Designing a minibinder against an antibiotic biosynthesis monooxygenase

The target is an antibiotic biosynthesis monooxygenase from Microbacteriaceae, possibly a single domain of it.

Target sequence: MSIVVIATITPQDGKLPELTAAFEEATPLVQQEPGCEQYALYSDGSVIVTIERWASPEALEAHLAAPAVTALLARAGSLLAAAPEIRTIEALGFGDAVKGD

Starting binder, 93 residues: SISVDVSAELKNGIFRVYLKIGDVEDVREVTAKEPEVKVKLKSKNADIDVKIFVIEFESDGKIWYFVTVTIEVVDEKGKRLFFVVMLLMKAEN

The predicted pose of the binder on its target:
Amino acid sequence: MSIVVIATITPQDGKLPELTAAFEEATPLVQQEPGCEQYALYSDGSVIVTIERWASPEALEAHLAAPAVTALLARAGSLLAAAPEIRTIEALGFGDAVKGD
Amino acid sequence: SISVDVSAELKNGIFRVYLKIGDVEDVREVTAKEPEVKVKLKSKNADIDVKIFVIEFESDGKIWYFVTVTIEVVDEKGKRLFFVVMLLMKAEN
Repeated sequence: MSIVVIATITPQDGKLPELTAAFEEATPLVQQEPGCEQYALYSDGSVIVTIERWASPEALEAHLAAPAVTALLARAGSLLAAAPEIRTIEALGFGDAVKGD
Repeated sequence: SISVDVSAELKNGIFRVYLKIGDVEDVREVTAKEPEVKVKLKSKNADIDVKIFVIEFESDGKIWYFVTVTIEVVDEKGKRLFFVVMLLMKAEN
């Protein structure tokens, strides 16, 4: 069962550029992890939002302990205003496979 | 839907993690040296598997911890729900 993740990462005041750089370096490593079907980064100028898809709960669980995540936390953990907020949701599969999910 | 509430406190090197998953409550302890606990809980309508793990890291010269809790709920129809809660905690040094 695939899992969709929406994570919101809130930097301390003035730290969004540094947090963004940390995610830029981590993204290709995360995208190579087993079961990563999507890992996309977005921002509104205040927070970073990830939209992710993992092939299974087991793949997501492995990702949460993987070297790319632990390295990202070591570089960016002190830049955060709070712990990441994580939502796990299921794709409903409506419509076109490319334009939908 | 099922509610998930997770909190933790750190005292004397011990993370005490409070779990409330629907109507089930539990408390578990983990440490950075023994950083993973697996818990099986059962409610009337669901089986609940919980994994708690702690990641210690140094950032900006300070020691920090992420306490990550993954929760899988299998309801009586066999539908799987999966939740992740992360807590960020600073060591006192």

The site is a largely hydrophobic surface, with target Pro57, Leu60, Leu64 and Leu73 on helices, Ile3 and Ile86 on strands, and Ala83 and Pro84 in a loop. Target Glu61, Ser78 and Thr88 offer polar contacts. The binder covers this site with its fifth, sixth and seventh strands.

All structures and binding changes here are computed, not measured, with each outcome reflecting how a prediction rates the variant's interface. Every variant makes swaps in the parent, the best binder so far, and is compared with it.

Variant 1. T70F/F82Y leaves predicted binding unchanged. On the sixth strand, binder Thr70 hydrogen-bonds to target Glu61, whereas Phe70 lies against target Leu60, Glu61 and Leu64, perhaps an even trade. On the seventh, Tyr82 loses target Leu60 but keeps Ile3, Pro57 and the backbone hydrogen bond to Thr88. The starting design remains the parent.

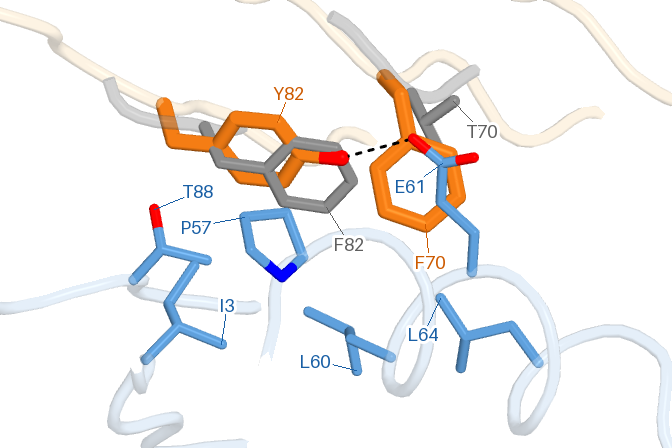
T70F/F82Y near target Pro57, Leu60, Glu61 and Leu64, with old side chains gray, new ones orange and target residues blue. Each close-up shows one of several predicted models, with close polar atoms joined by dashes; the discussion ignores those that don't recur across predictions.

Variant 2. With T70V/F82H, predicted affinity is about the same. Binder Val70 lacks the hydroxyl that bonded to target Glu61 and only grazes Leu64. Binder His82 still meets target Ile3 and Pro57 and bonds through its backbone to Thr88, suggesting that a more polar ring can serve here. The parent stays.

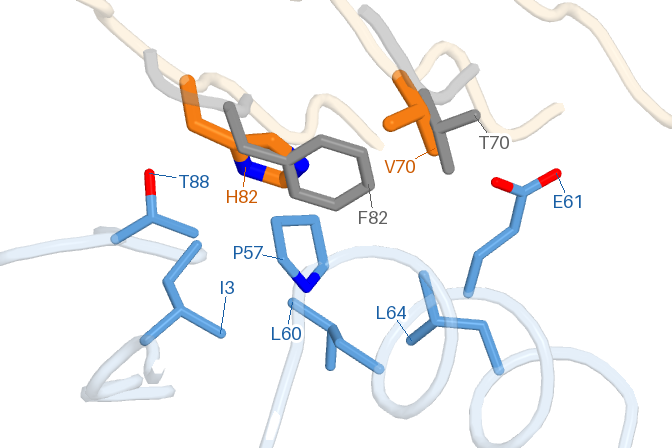
T70V/F82H near target Ile3, Pro57, Glu61 and Thr88.

Variant 3. F83Y/L88T draws level in the prediction and is not kept. Both swaps are on the seventh strand: Tyr83, like the phenylalanine, just brushes target Thr88, and the smaller binder Thr88 preserves leucine's contact with target Ala83. Binder Ser59 loses its hydrogen bonds to target Ser78 at no evident net cost.

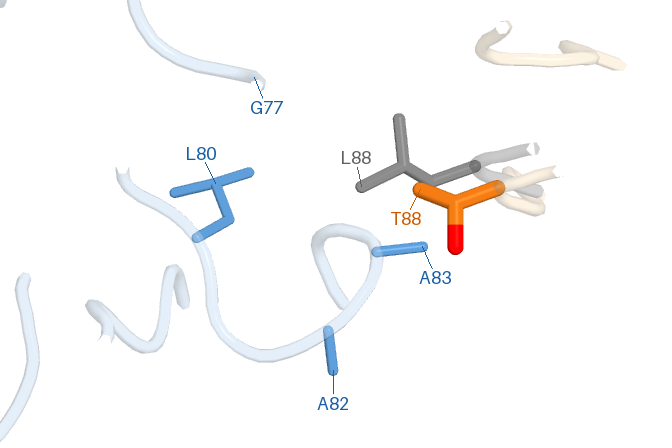
L88T beside target Leu80, Ala82 and Ala83.

Variant 4. K51M/E58D makes no real difference to the modelled interface. On the fifth strand, uncharged Met51 rests against target Glu61, which lysine hardly reached. Binder Asp58 is as marginal to target Ala74 as the longer glutamate was. Neither swap is retained.

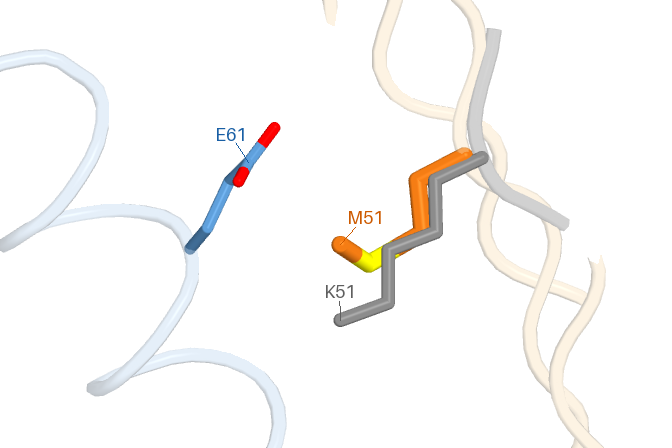
K51M beside target Glu61.

Variant 5. F82V/V84F comes out far behind in the prediction and is dropped. The complex cannot be modelled reliably, so the new contacts are unknown. In the parent, binder Phe82 covers target Ile3, Pro57 and Leu60, while Val84 fits against target Leu64 and Ile86. Exchanging large and small side chains may leave a gap at one position and crowd the other.

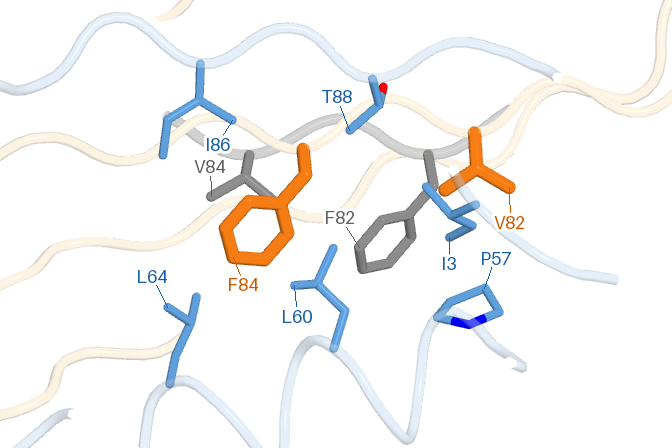
F82V/V84F with target Ile3, Pro57, Leu60, Leu64 and Ile86.

Variant 6. Predicted affinity is lower for A8V/D49Y, so the parent stands. Neither position, on the first and fifth strands, touches the target consistently before or after. Yet the binder settles differently: its Arg80 gains a salt bridge to target Glu90, while its Phe53 leaves target Leu64 and its Phe82 leaves Ile3. The effect is presumably indirect.

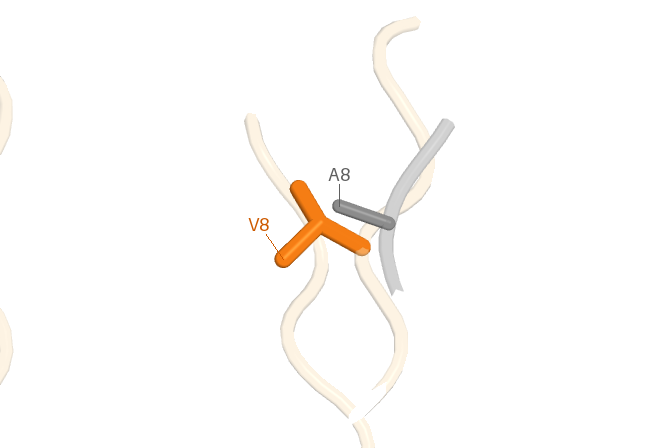
A8V, with no target residue near enough to draw.

Variant 7. F66Y/K79V reduces predicted binding and is discarded. Binder Phe66, on the sixth strand, spans target Leu73, Ala83 and Pro84, but Tyr66 reaches only Leu73. Its hydroxyl may suit this nonpolar patch poorly. However, Val79 also gives up lysine's faint contact with target Glu90, and binder Thr70 loses its bond to target Glu61, so the cause is uncertain.

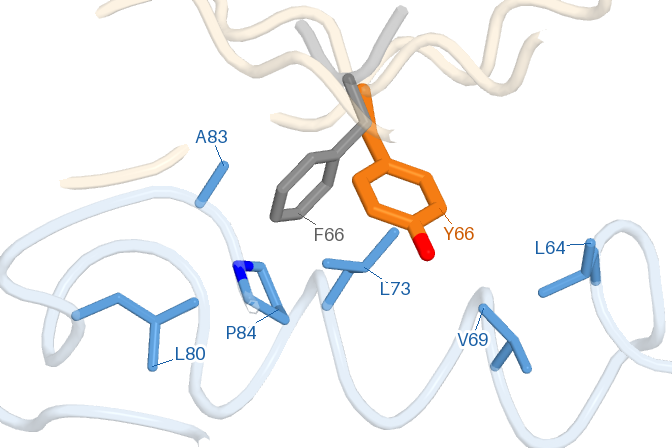
F66Y among target Leu73, Leu80, Ala83 and Pro84.

Variant 8. The prediction places K79H/F83Y alongside the parent, which stays. Binder His79 has no lasting target contact. The binder repositions, letting its Tyr83 lie against target Pro57 and Thr88 and hydrogen-bond to both Glu61 and Thr88. These gains may be offset as binder Phe66 leaves target Ala83 and Pro84 and binder Thr70 releases Glu61.

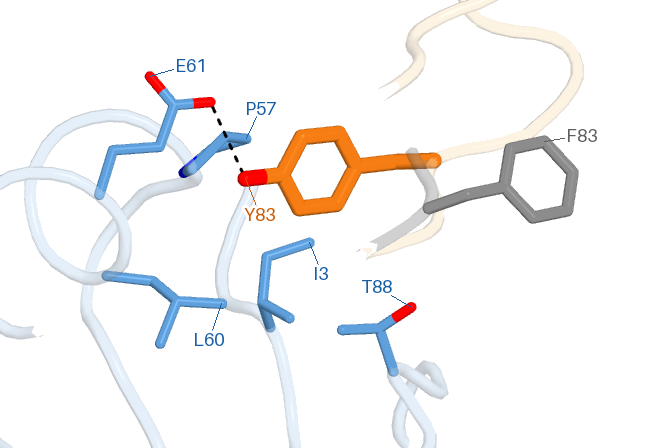
F83Y near target Pro57, Glu61 and Thr88, with the old binder laid onto the new pose.

Variant 9. With D60F/F83Y, the modelled interface deteriorates sharply, and the pair is rejected. No dependable binding arrangement emerges. Since F83Y was tolerated in variants 3 and 8, suspicion falls on replacing binder Asp60, a loop residue that skims target Ser78. A bulky hydrophobic ring could disturb that loop, though the contacts cannot establish this.

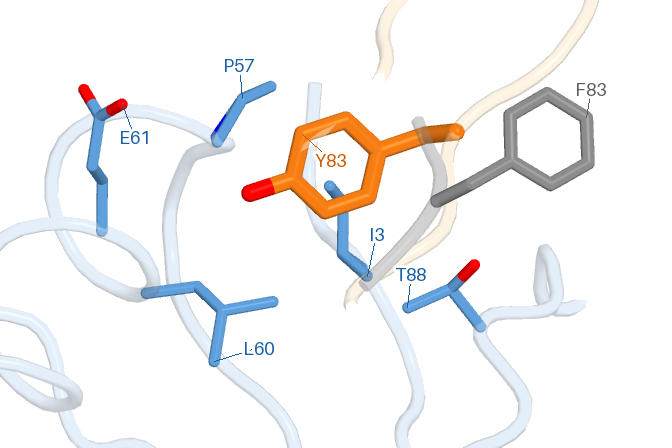
F83Y near target Pro57, Glu61 and Thr88, with the variant laid onto the parent's pose.

Variant 10. Predicted binding holds steady with K51A/W64E. Binder Ala51 loses lysine's slight contact with target Glu61, and on the sixth strand Glu64 gives up tryptophan's contact with target Ser78. New contacts, from binder Phe66 to target Gly77 and binder Met86 to target Leu73, may compensate. The parent is unchanged.

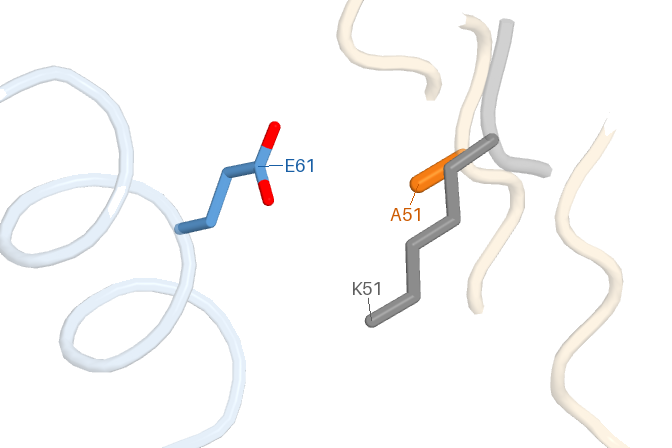
K51A beside target Glu61.

Variant 11. F57I/F82Y comes out neither ahead nor behind in the prediction, and is set aside. On the fifth strand, Ile57 keeps target Leu73 and trades Gly77 for Ala74, so an aliphatic side chain seems adequate. Binder Tyr82 preserves phenylalanine's contacts, including target Leu60 this time.

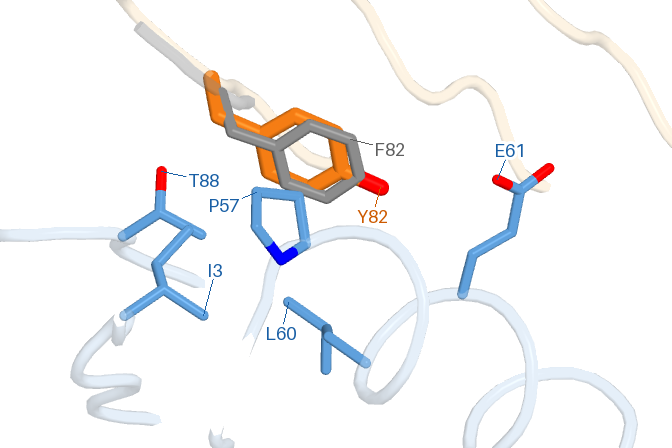
F82Y among target Ile3, Pro57, Leu60 and Thr88.

Variant 12. S59R/R80V leaves predicted affinity much as it was. Binder Ser59, on the fifth strand, hydrogen-bonds to target Ala74 and Ser78. In a shifted complex, the longer Arg59 bonds instead to the backbone of target Gly77 and Leu80, suggesting that either donor suits this helix end. Binder Val80 touches target Met1 as arginine did. The parent stays.

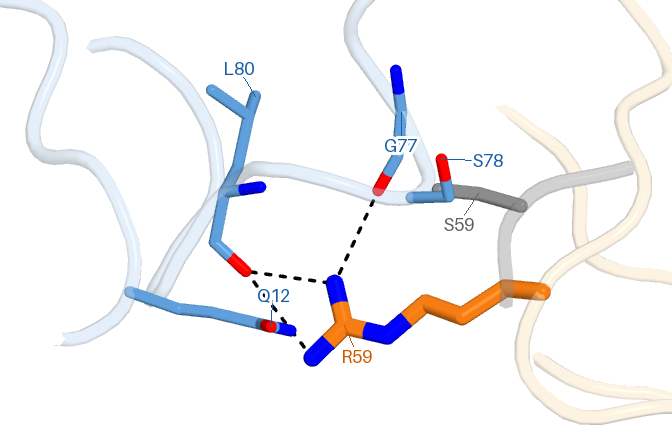
S59R near target Gly77, Ser78 and Leu80, with the old binder laid onto the new pose.

Variant 13. Predicted affinity is far lower for F82Y/V84E, which is not kept. The binder cannot be placed with confidence. F82Y was tolerated in variants 1 and 11, making V84E the likelier cause: it would bury a charge against target Leu64 and Ile86. Together with variant 5, this suggests that binder position 84 needs to be small and nonpolar.

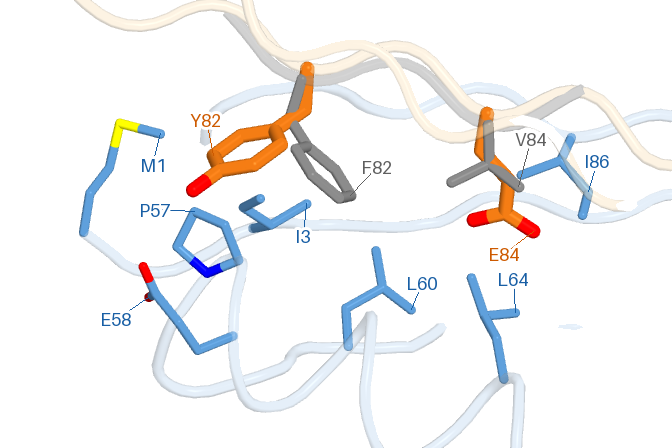
F82Y/V84E near target Ile3, Leu64 and Ile86, with the variant laid onto the parent's pose.

Variant 14. V37A/F66M improves predicted binding and becomes the parent. Binder position 37, on the fourth strand, has no consistent target contact as either residue. Binder Met66 keeps target Leu73 and Pro84 but lets go of Ala83. A flexible nonpolar chain may fit here better than the rigid phenylalanine or tyrosine rings, although the gain cannot be assigned to either swap alone.

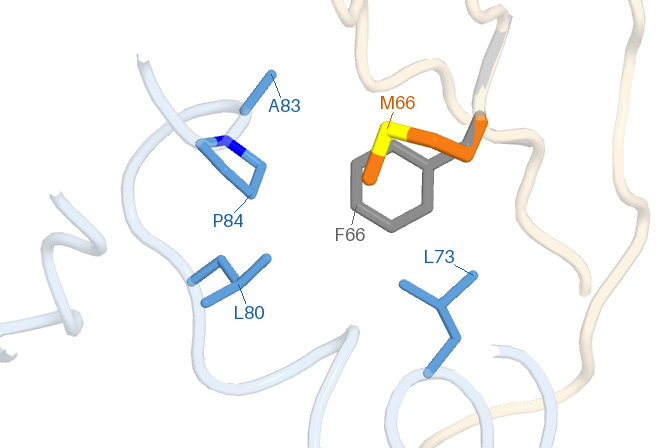
F66M among target Leu73, Leu80, Ala83 and Pro84.

Variant 15. M86Q/L87V comes out ahead in the prediction and is carried forward. On the seventh strand, Gln86 keeps methionine's contact with target Ile86 but loses Pro84, while Val87, like leucine, only grazes target Ala83. Binder Ile55 moves from target Leu73 to Ala65. These contacts do not explain the gain.

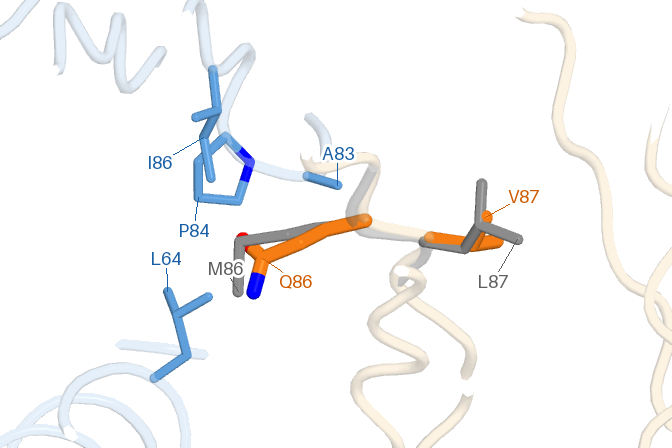
M86Q/L87V near target Ala83, Pro84 and Ile86.

Variant 16. I55E/L88A greatly reduces predicted binding, so the parent stands. On the fifth strand, Ile55 rests against target Ala65 and Thr70, whereas Glu55 hydrogen-bonds to that threonine and brings a charge near target Leu73. Binder Ala88 scarcely reaches target Ala83, where leucine covered both it and Leu80. Binder Ser59 also loses its bond to target Ala74. Buried charge and lost hydrophobic cover could both contribute.

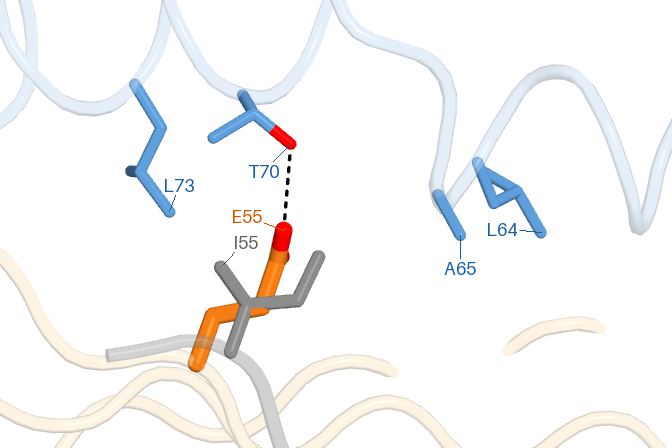
I55E near target Leu64, Ala65, Thr70 and Leu73.

The best design overall is variant 15, which carries V37A/F66M/M86Q/L87V and has a confidently modelled interface and much higher predicted affinity than the start.

Final binder: SISVDVSAELKNGIFRVYLKIGDVEDVREVTAKEPEAKVKLKSKNADIDVKIFVIEFESDGKIWYMVTVTIEVVDEKGKRLFFVVQVLMKAEN

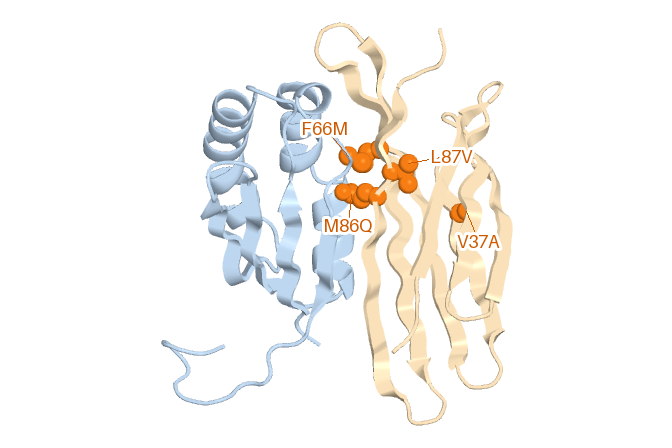
The final complex, with the target pale blue, the binder pale orange and the changed side chains as orange spheres.

Against this target, the predictions favor broad nonpolar cover from the binder's strands. Binder position 84 suits a small hydrophobic residue such as valine against target Leu64 and Ile86. Position 82 suits a ring over target Ile3 and Pro57, with a backbone bond to Thr88. Binder Phe53, Ile55 and Phe57 (or isoleucine) cover the target's helices, and binder Leu88 covers target Leu80 and Ala83. The favored design also has binder Met66 against target Leu73 and Pro84, and binder Gln86 against target Ile86, each introduced with a partner swap.

The polar contacts appear more adaptable. Binder Lys51 forms a salt bridge and Thr70 a hydrogen bond with target Glu61, and binder Ser59 bonds to target Ala74 and Ser78, yet each was replaced in the starting design without a net predicted loss. Though drawn from paired swaps, the predictions argue against acidic residues at binder positions 55 and 84, bulky rings at 60 and 84, tyrosine at 66, and shrinking 82 to valine or 88 to alanine.